Student: The target is the glycosyltransferase subfamily 4-like N-terminal domain-containing protein from Hyphomicrobiales.

Target sequence: MTARAVLVIHLSSRENGNKVLKFIEDLREQGDSVTVLASSETTSMYADLAVTVWPDGAPRGVLRLLALVRRISWAQFAAIHDFDASRRTKAYRWFIRPSPPWYVSPFVRVSGGTAGSR

Starting binder: EEEEEEEALEVTPEAIRRARRASEPMAEYFGLDPLSEEELQQLSGEDLAQLRSMERRFRRLLRAQ

All structures and outcomes here are computed predictions, untested by experiment.

What does the first step, p.Phe30Arg + p.Glu46Ala, do to the binder?

Tutor: Predicted affinity falls sharply. Binder Phe30 sits among target Leu65, Arg88, Ala91, Tyr92 and Phe95, while Glu46 forms a salt bridge with target Arg70. The variant cannot be placed reliably. A positive charge may suit that largely hydrophobic pocket poorly, though neither change is isolated.

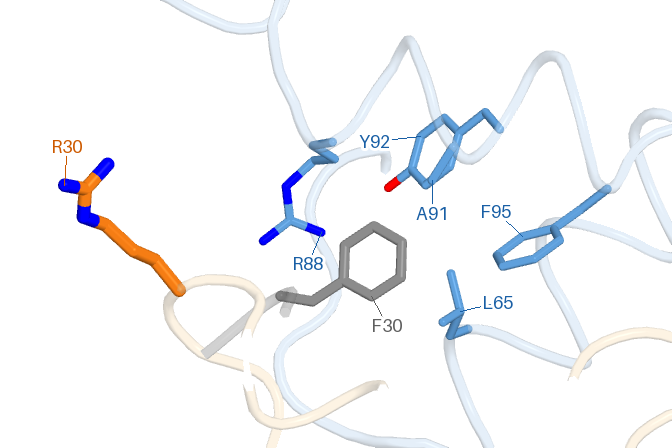
Binder p.Phe30Arg, overlaid on the earlier pose near target Leu65, Tyr92 and Phe95, with the old side chain gray, the new orange and target residues blue. Each close-up shows one of several predicted models, with close polar atoms joined by dashes; only those that persist from model to model count as bonds in the text.

Student: What about p.Glu2Asp + p.Met26Ser?

Tutor: The model makes binding much less likely. Met26, in the binder's first helix, rests against target Phe95, which the short, polar serine does not reach. Position 2 has no lasting contact either way, so serine is the likelier cause, perhaps by unsettling the helix.

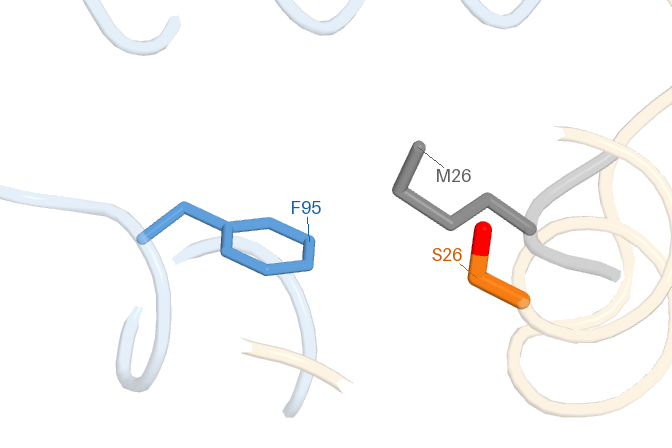
Binder p.Met26Ser beside target Phe95.

Student: And p.Gln42Tyr + p.Gln50Trp?

Tutor: Predicted affinity falls. Gln50, in the binder's third helix, hydrogen-bonds to target Arg70 and the backbone of Leu66. Tryptophan lies against both and reaches target Val69, but loses those bonds, which may be the cost. Binder position 42 also loses a faint contact with target Leu63.

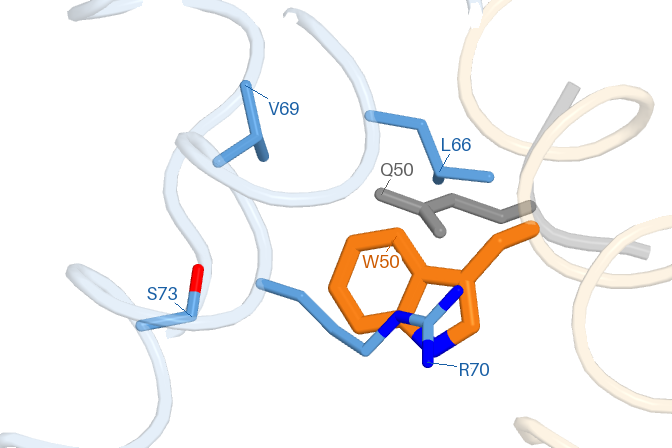
Binder p.Gln50Trp with target Leu66, Val69 and Arg70.

Student: How does p.Leu43His fare?

Tutor: It is far less likely to bind, by the model, and has no dependable bound arrangement. The binder's loop residue Leu43 only grazes target Leu63, so direct contacts explain little. Leucine might support the binder's own fold.

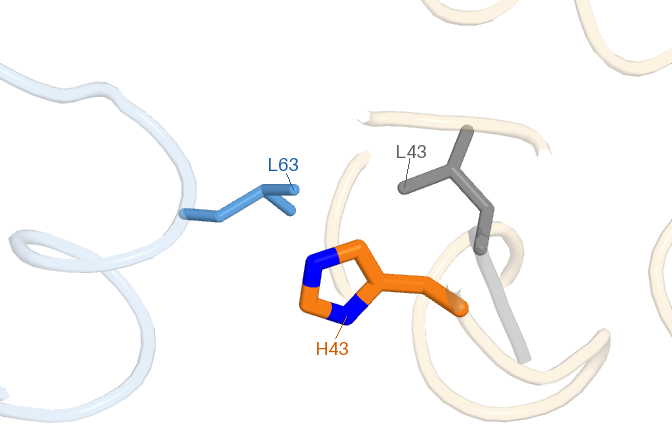
Binder p.Leu43His near target Leu63.

Student: What happens with p.Glu46Arg?

Tutor: Predicted affinity rises, and this variant replaces the starting design as the incumbent, the base for further changes. Glutamate's salt bridge to target Arg70 disappears, and arginine hardly meets that residue. The contacts do not explain why giving up an attractive charge pair helps.

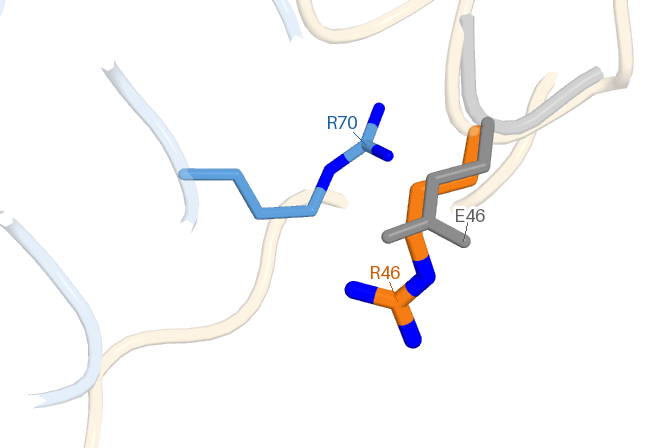
Binder p.Glu46Arg beside target Arg70.

Student: Then p.Glu1Asp + p.Glu6Lys?

Tutor: Predicted affinity is essentially unchanged, so the incumbent stays. Both positions lie in the binder's opening loop and make no persistent target contact before or after, which probably explains why even a charge reversal is tolerated.

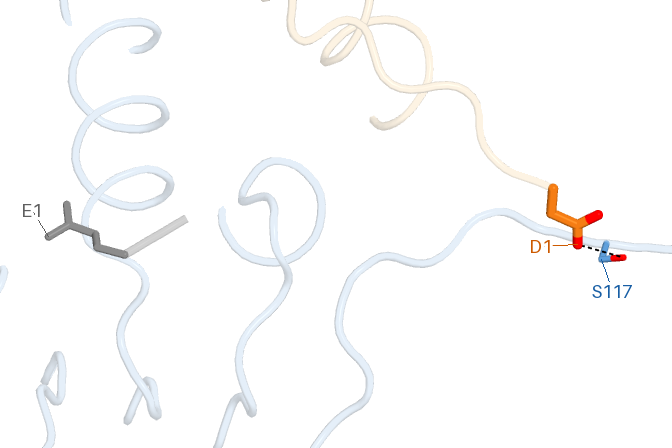
Binder p.Glu1Asp with target Ser117, the old binder overlaid on the new pose.

Student: What does p.Gln50His do?

Tutor: It brings a large fall in predicted affinity. Histidine touches target Leu66 and Arg70 without glutamine's hydrogen bonds, perhaps because its rigid ring places the polar atoms differently. Farther away, binder Tyr29 loses its hydrogen bond to the backbone of target Arg87.

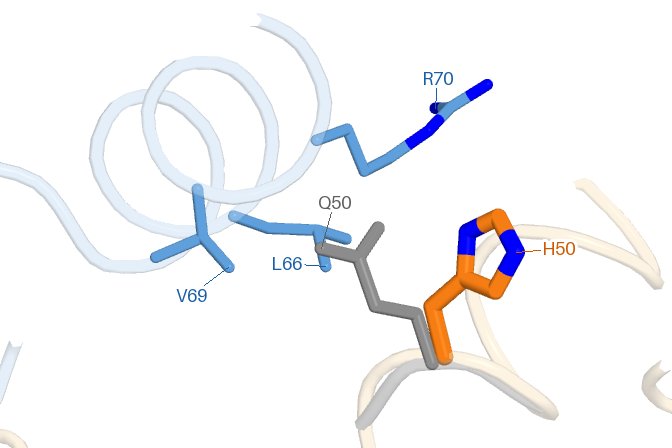
Binder p.Gln50His with target Leu66, Val69 and Arg70.

Student: And p.Leu35Ala + p.Leu61Trp?

Tutor: Binding becomes much less likely in the model. The binder's loop residue Leu35 covers target Val62 and Leu63, whereas alanine reaches only Leu63. In the third helix, Leu61 meets target Lys90, Ala91 and Trp94, whereas tryptophan keeps only Trp94. Either loss of packing could be responsible.

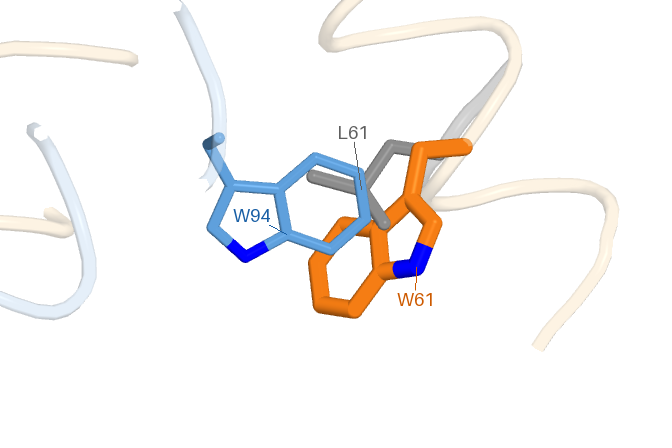
Binder p.Leu61Trp with target Trp94, the old binder overlaid on the new pose.

Student: What comes of p.Glu39Val?

Tutor: Predicted affinity falls steeply. Both side chains contact target Leu63 from the binder's second helix, so the local picture offers no explanation. Elsewhere, binder Met26 leaves target Phe95 and binder Tyr29 leaves target Ala91, suggesting a wider shift.

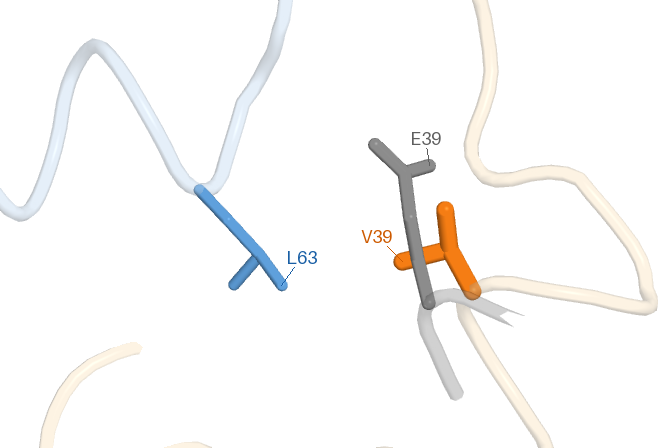
Binder p.Glu39Val beside target Leu63.

Student: How about p.Leu51Trp?

Tutor: By the model, it is far less likely to bind. Leucine rests on target Leu66, and tryptophan adds Val62. However, binder Tyr29 loses its bond to target Arg87, and binder Phe30 parts from target Tyr92. The bulky ring may displace the first helix.

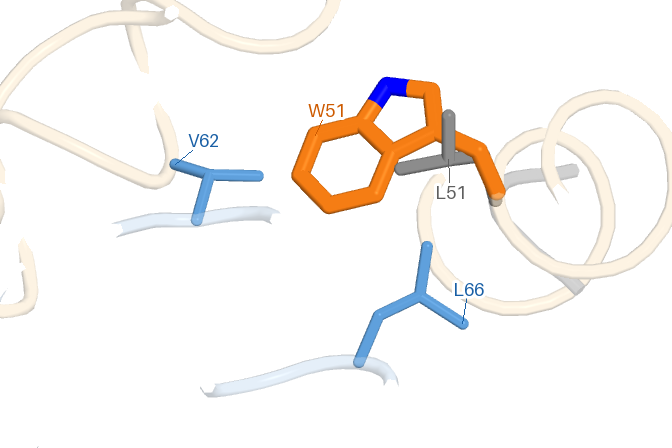
Binder p.Leu51Trp with target Val62 and Leu66.

Student: What follows from p.Glu6Trp + p.Arg57Ala?

Tutor: Predicted affinity holds about level, and neither change is kept. Binder position 6 stays off the target. At 57, alanine still meets target Trp94 and Phe95 but no longer Arg97. Lost packing may be offset by relief from repulsion between the arginines.

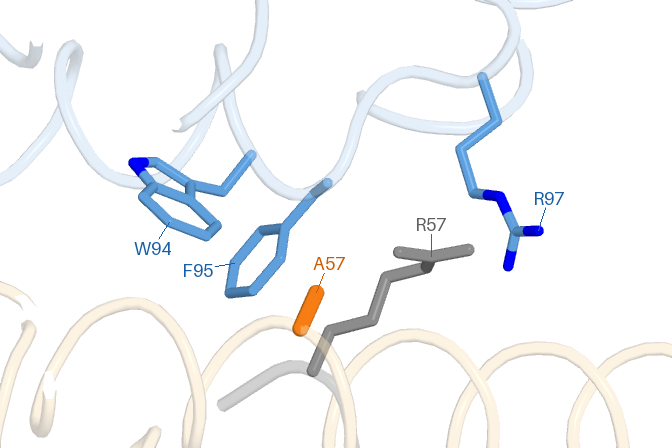
Binder p.Arg57Ala with target Trp94, Phe95 and Arg97.

Student: And p.Phe30Ala + p.Leu61Val?

Tutor: The model finds binding about as likely as for the incumbent, which stays. Ala30 largely vacates the pocket, just brushing target Arg88 and Ala91, and Val61 retains only target Trp94. New contacts, including binder Tyr29 with target Trp94 and binder Leu32 with target Leu65, may compensate. The Phe30 ring is dispensable in this combination.

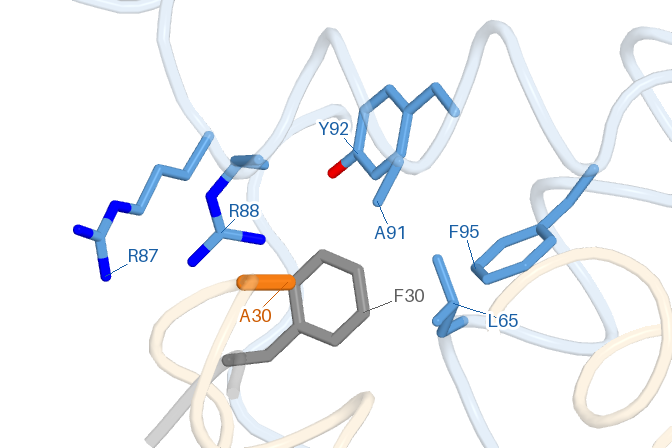
Binder p.Phe30Ala with target Leu65, Arg88, Ala91, Tyr92 and Phe95.

Student: What is the effect of p.Leu35Gly?

Tutor: There is a large fall in predicted affinity. Glycine gives up leucine's contacts with target Val62 and Leu63 and may loosen the loop. This step, consistent with the earlier alanine variant, suggests that the patch needs a substantial hydrophobic partner.

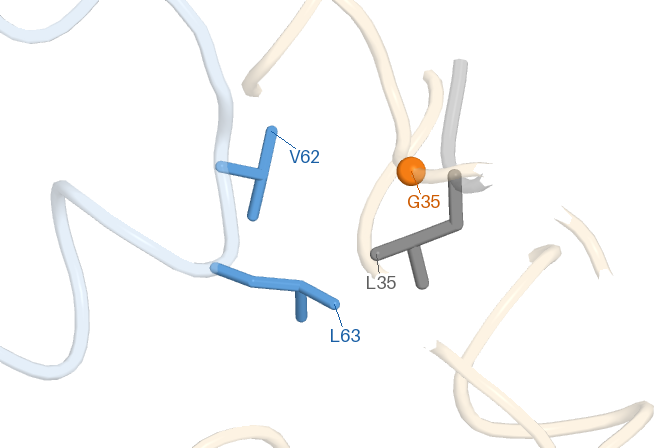
Binder p.Leu35Gly with target Val62 and Leu63.

Student: How does p.Met54Trp compare?

Tutor: It is much less likely to bind, by the model. Tryptophan meets target Leu66, Val69 and Phe95 just as methionine does, but binder Arg57 and Arg60 come away from target Trp94. Flexible methionine may fit where a broad ring lifts the helix.

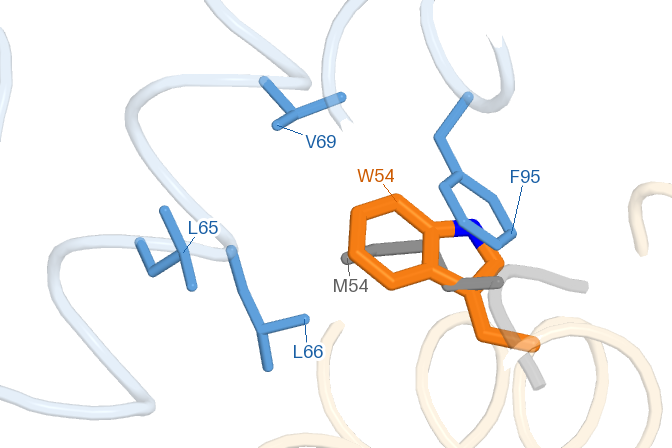
Binder p.Met54Trp with target Leu66, Val69 and Phe95.

Student: What about p.Gln50Glu?

Tutor: Predicted affinity falls. Glutamate stays against target Leu66 and forms a salt bridge with Arg70, but loses the hydrogen bond to the Leu66 backbone. Glutamine's amide can donate to a backbone carbonyl and a carboxylate cannot, which plausibly outweighs the charge attraction.

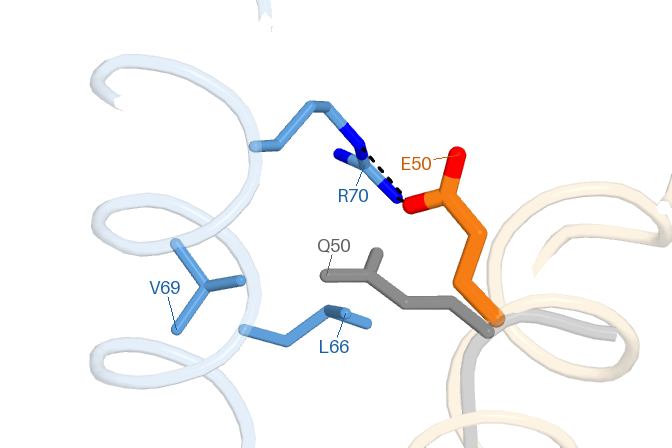
Binder p.Gln50Glu with target Leu66, Val69 and Arg70.

Student: And p.Glu1Tyr + p.Asp47Glu?

Tutor: The modelled likelihood of binding drops greatly. Binder Asp47 touches target Leu66 and forms a salt bridge with Arg70, whereas glutamate merely skims target Leu63. Binder position 1 remains unengaged, so the likelier explanation is that the longer acid misplaces its charge.

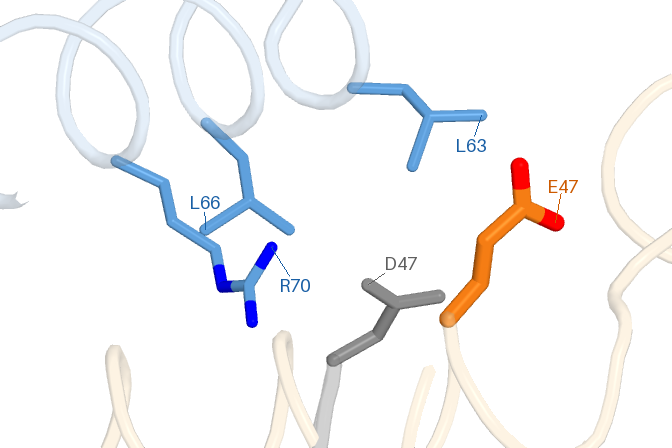
Binder p.Asp47Glu with target Leu63, Leu66 and Arg70.

Student: What does p.Leu32Ile + p.Asp33Asn give?

Tutor: Predicted affinity rises, making this the incumbent. In the binder's loop, Ile32 keeps leucine's contacts with target Arg60, Gly61 and Val62 and adds Leu65. Asp33 only grazes target Val62, but Asn33 makes backbone-to-backbone hydrogen bonds with target Arg60 and Val62, and its side chain bonds to that arginine's backbone. The loop may sit more snugly, though neither change can be credited alone.

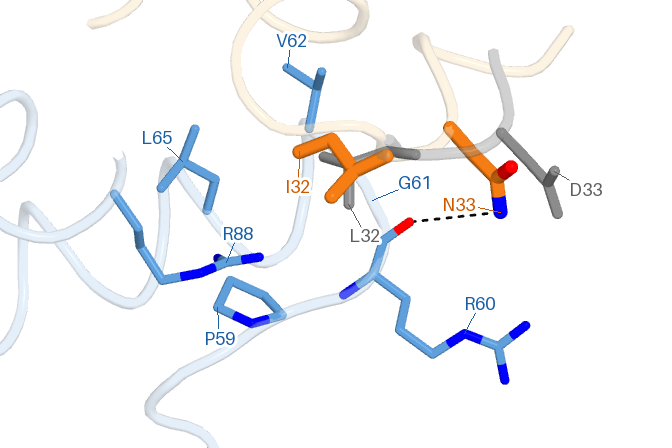
Binder p.Leu32Ile + p.Asp33Asn with target Arg60, Gly61, Val62 and Leu65.

Student: How about p.Ala27Pro + p.Phe58Leu?

Tutor: Binding is far less likely, by the model, which finds no convincing placement. In the incumbent, Ala27 lightly touches target Val62 and Phe58 lies against target Phe95. Proline could disrupt the first helix, and leucine removes an aromatic partner, so either might contribute.

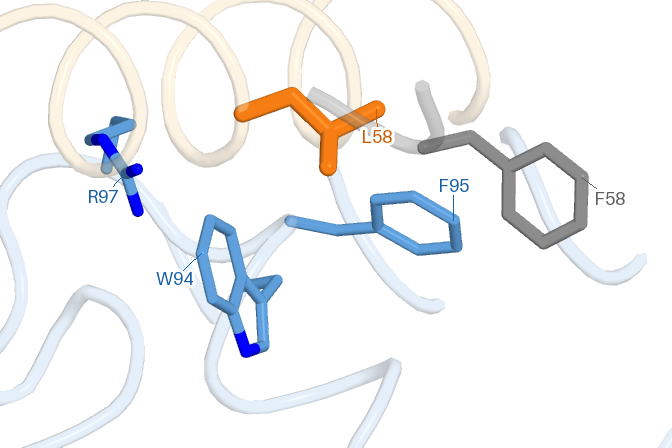
Binder p.Phe58Leu, overlaid on the earlier pose, with target Trp94, Phe95 and Arg97.

Student: And p.Tyr29Phe + p.Gln50Arg?

Tutor: Predicted affinity falls a long way. Phe29 still meets target Arg87 and Ala91 but lacks the hydroxyl that bonds to the Arg87 backbone. Binder Arg50 loses the bond to target Leu66 and brings positive charge close to target Arg70. Both changes may hurt.

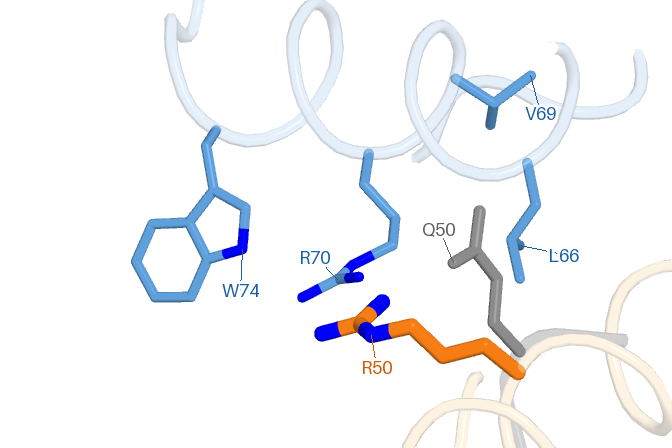
Binder p.Gln50Arg with target Leu66, Val69, Arg70 and Trp74.

Student: Which design comes out best overall?

Tutor: The predictions favor the incumbent carrying p.Leu32Ile + p.Asp33Asn + p.Glu46Arg: EEEEEEEALEVTPEAIRRARRASEPMAEYFGINPLSEEELQQLSGRDLAQLRSMERRFRRLLRAQ

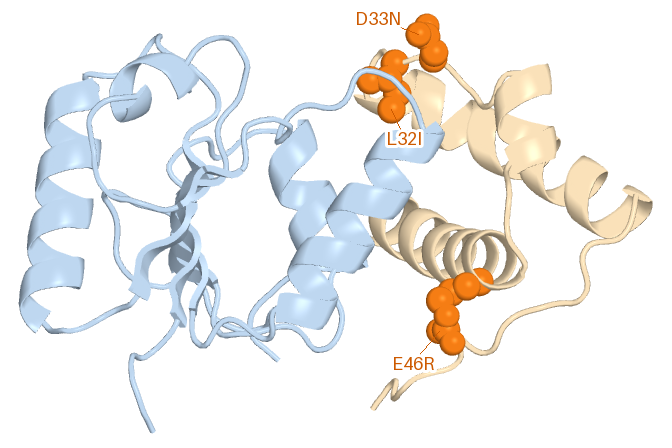
The final complex, with the target pale blue, the binder pale orange and side chains that differ from the start as orange spheres.

Student: What does this target want from a binder?

Tutor: The predictions favor well-sized hydrophobic side chains: binder Ile32 and Leu35 around target Val62, and Leu51 and Met54 over target Leu66. Binder Phe30 and Phe58 meet target Phe95, and Leu61 meets target Trp94, although positions 30 and 61 tolerate shrinking together.

They also favor precisely placed polar groups. Binder Tyr29, Asn33 and Gln50 bond to the target's backbone, and every replacement tried for Gln50 loses that bond. Short, acidic Asp47 pairs with target Arg70, while binder position 46 does better with arginine, which ends up against target Trp74.

The predictions discourage tryptophan at binder positions 51 and 54, glycine at 35, valine at 39 and histidine at 43. Paired changes also cast doubt on serine at 26, proline at 27 and arginine at 30. An added contact or salt bridge needs weighing against what the rest of the interface gives up.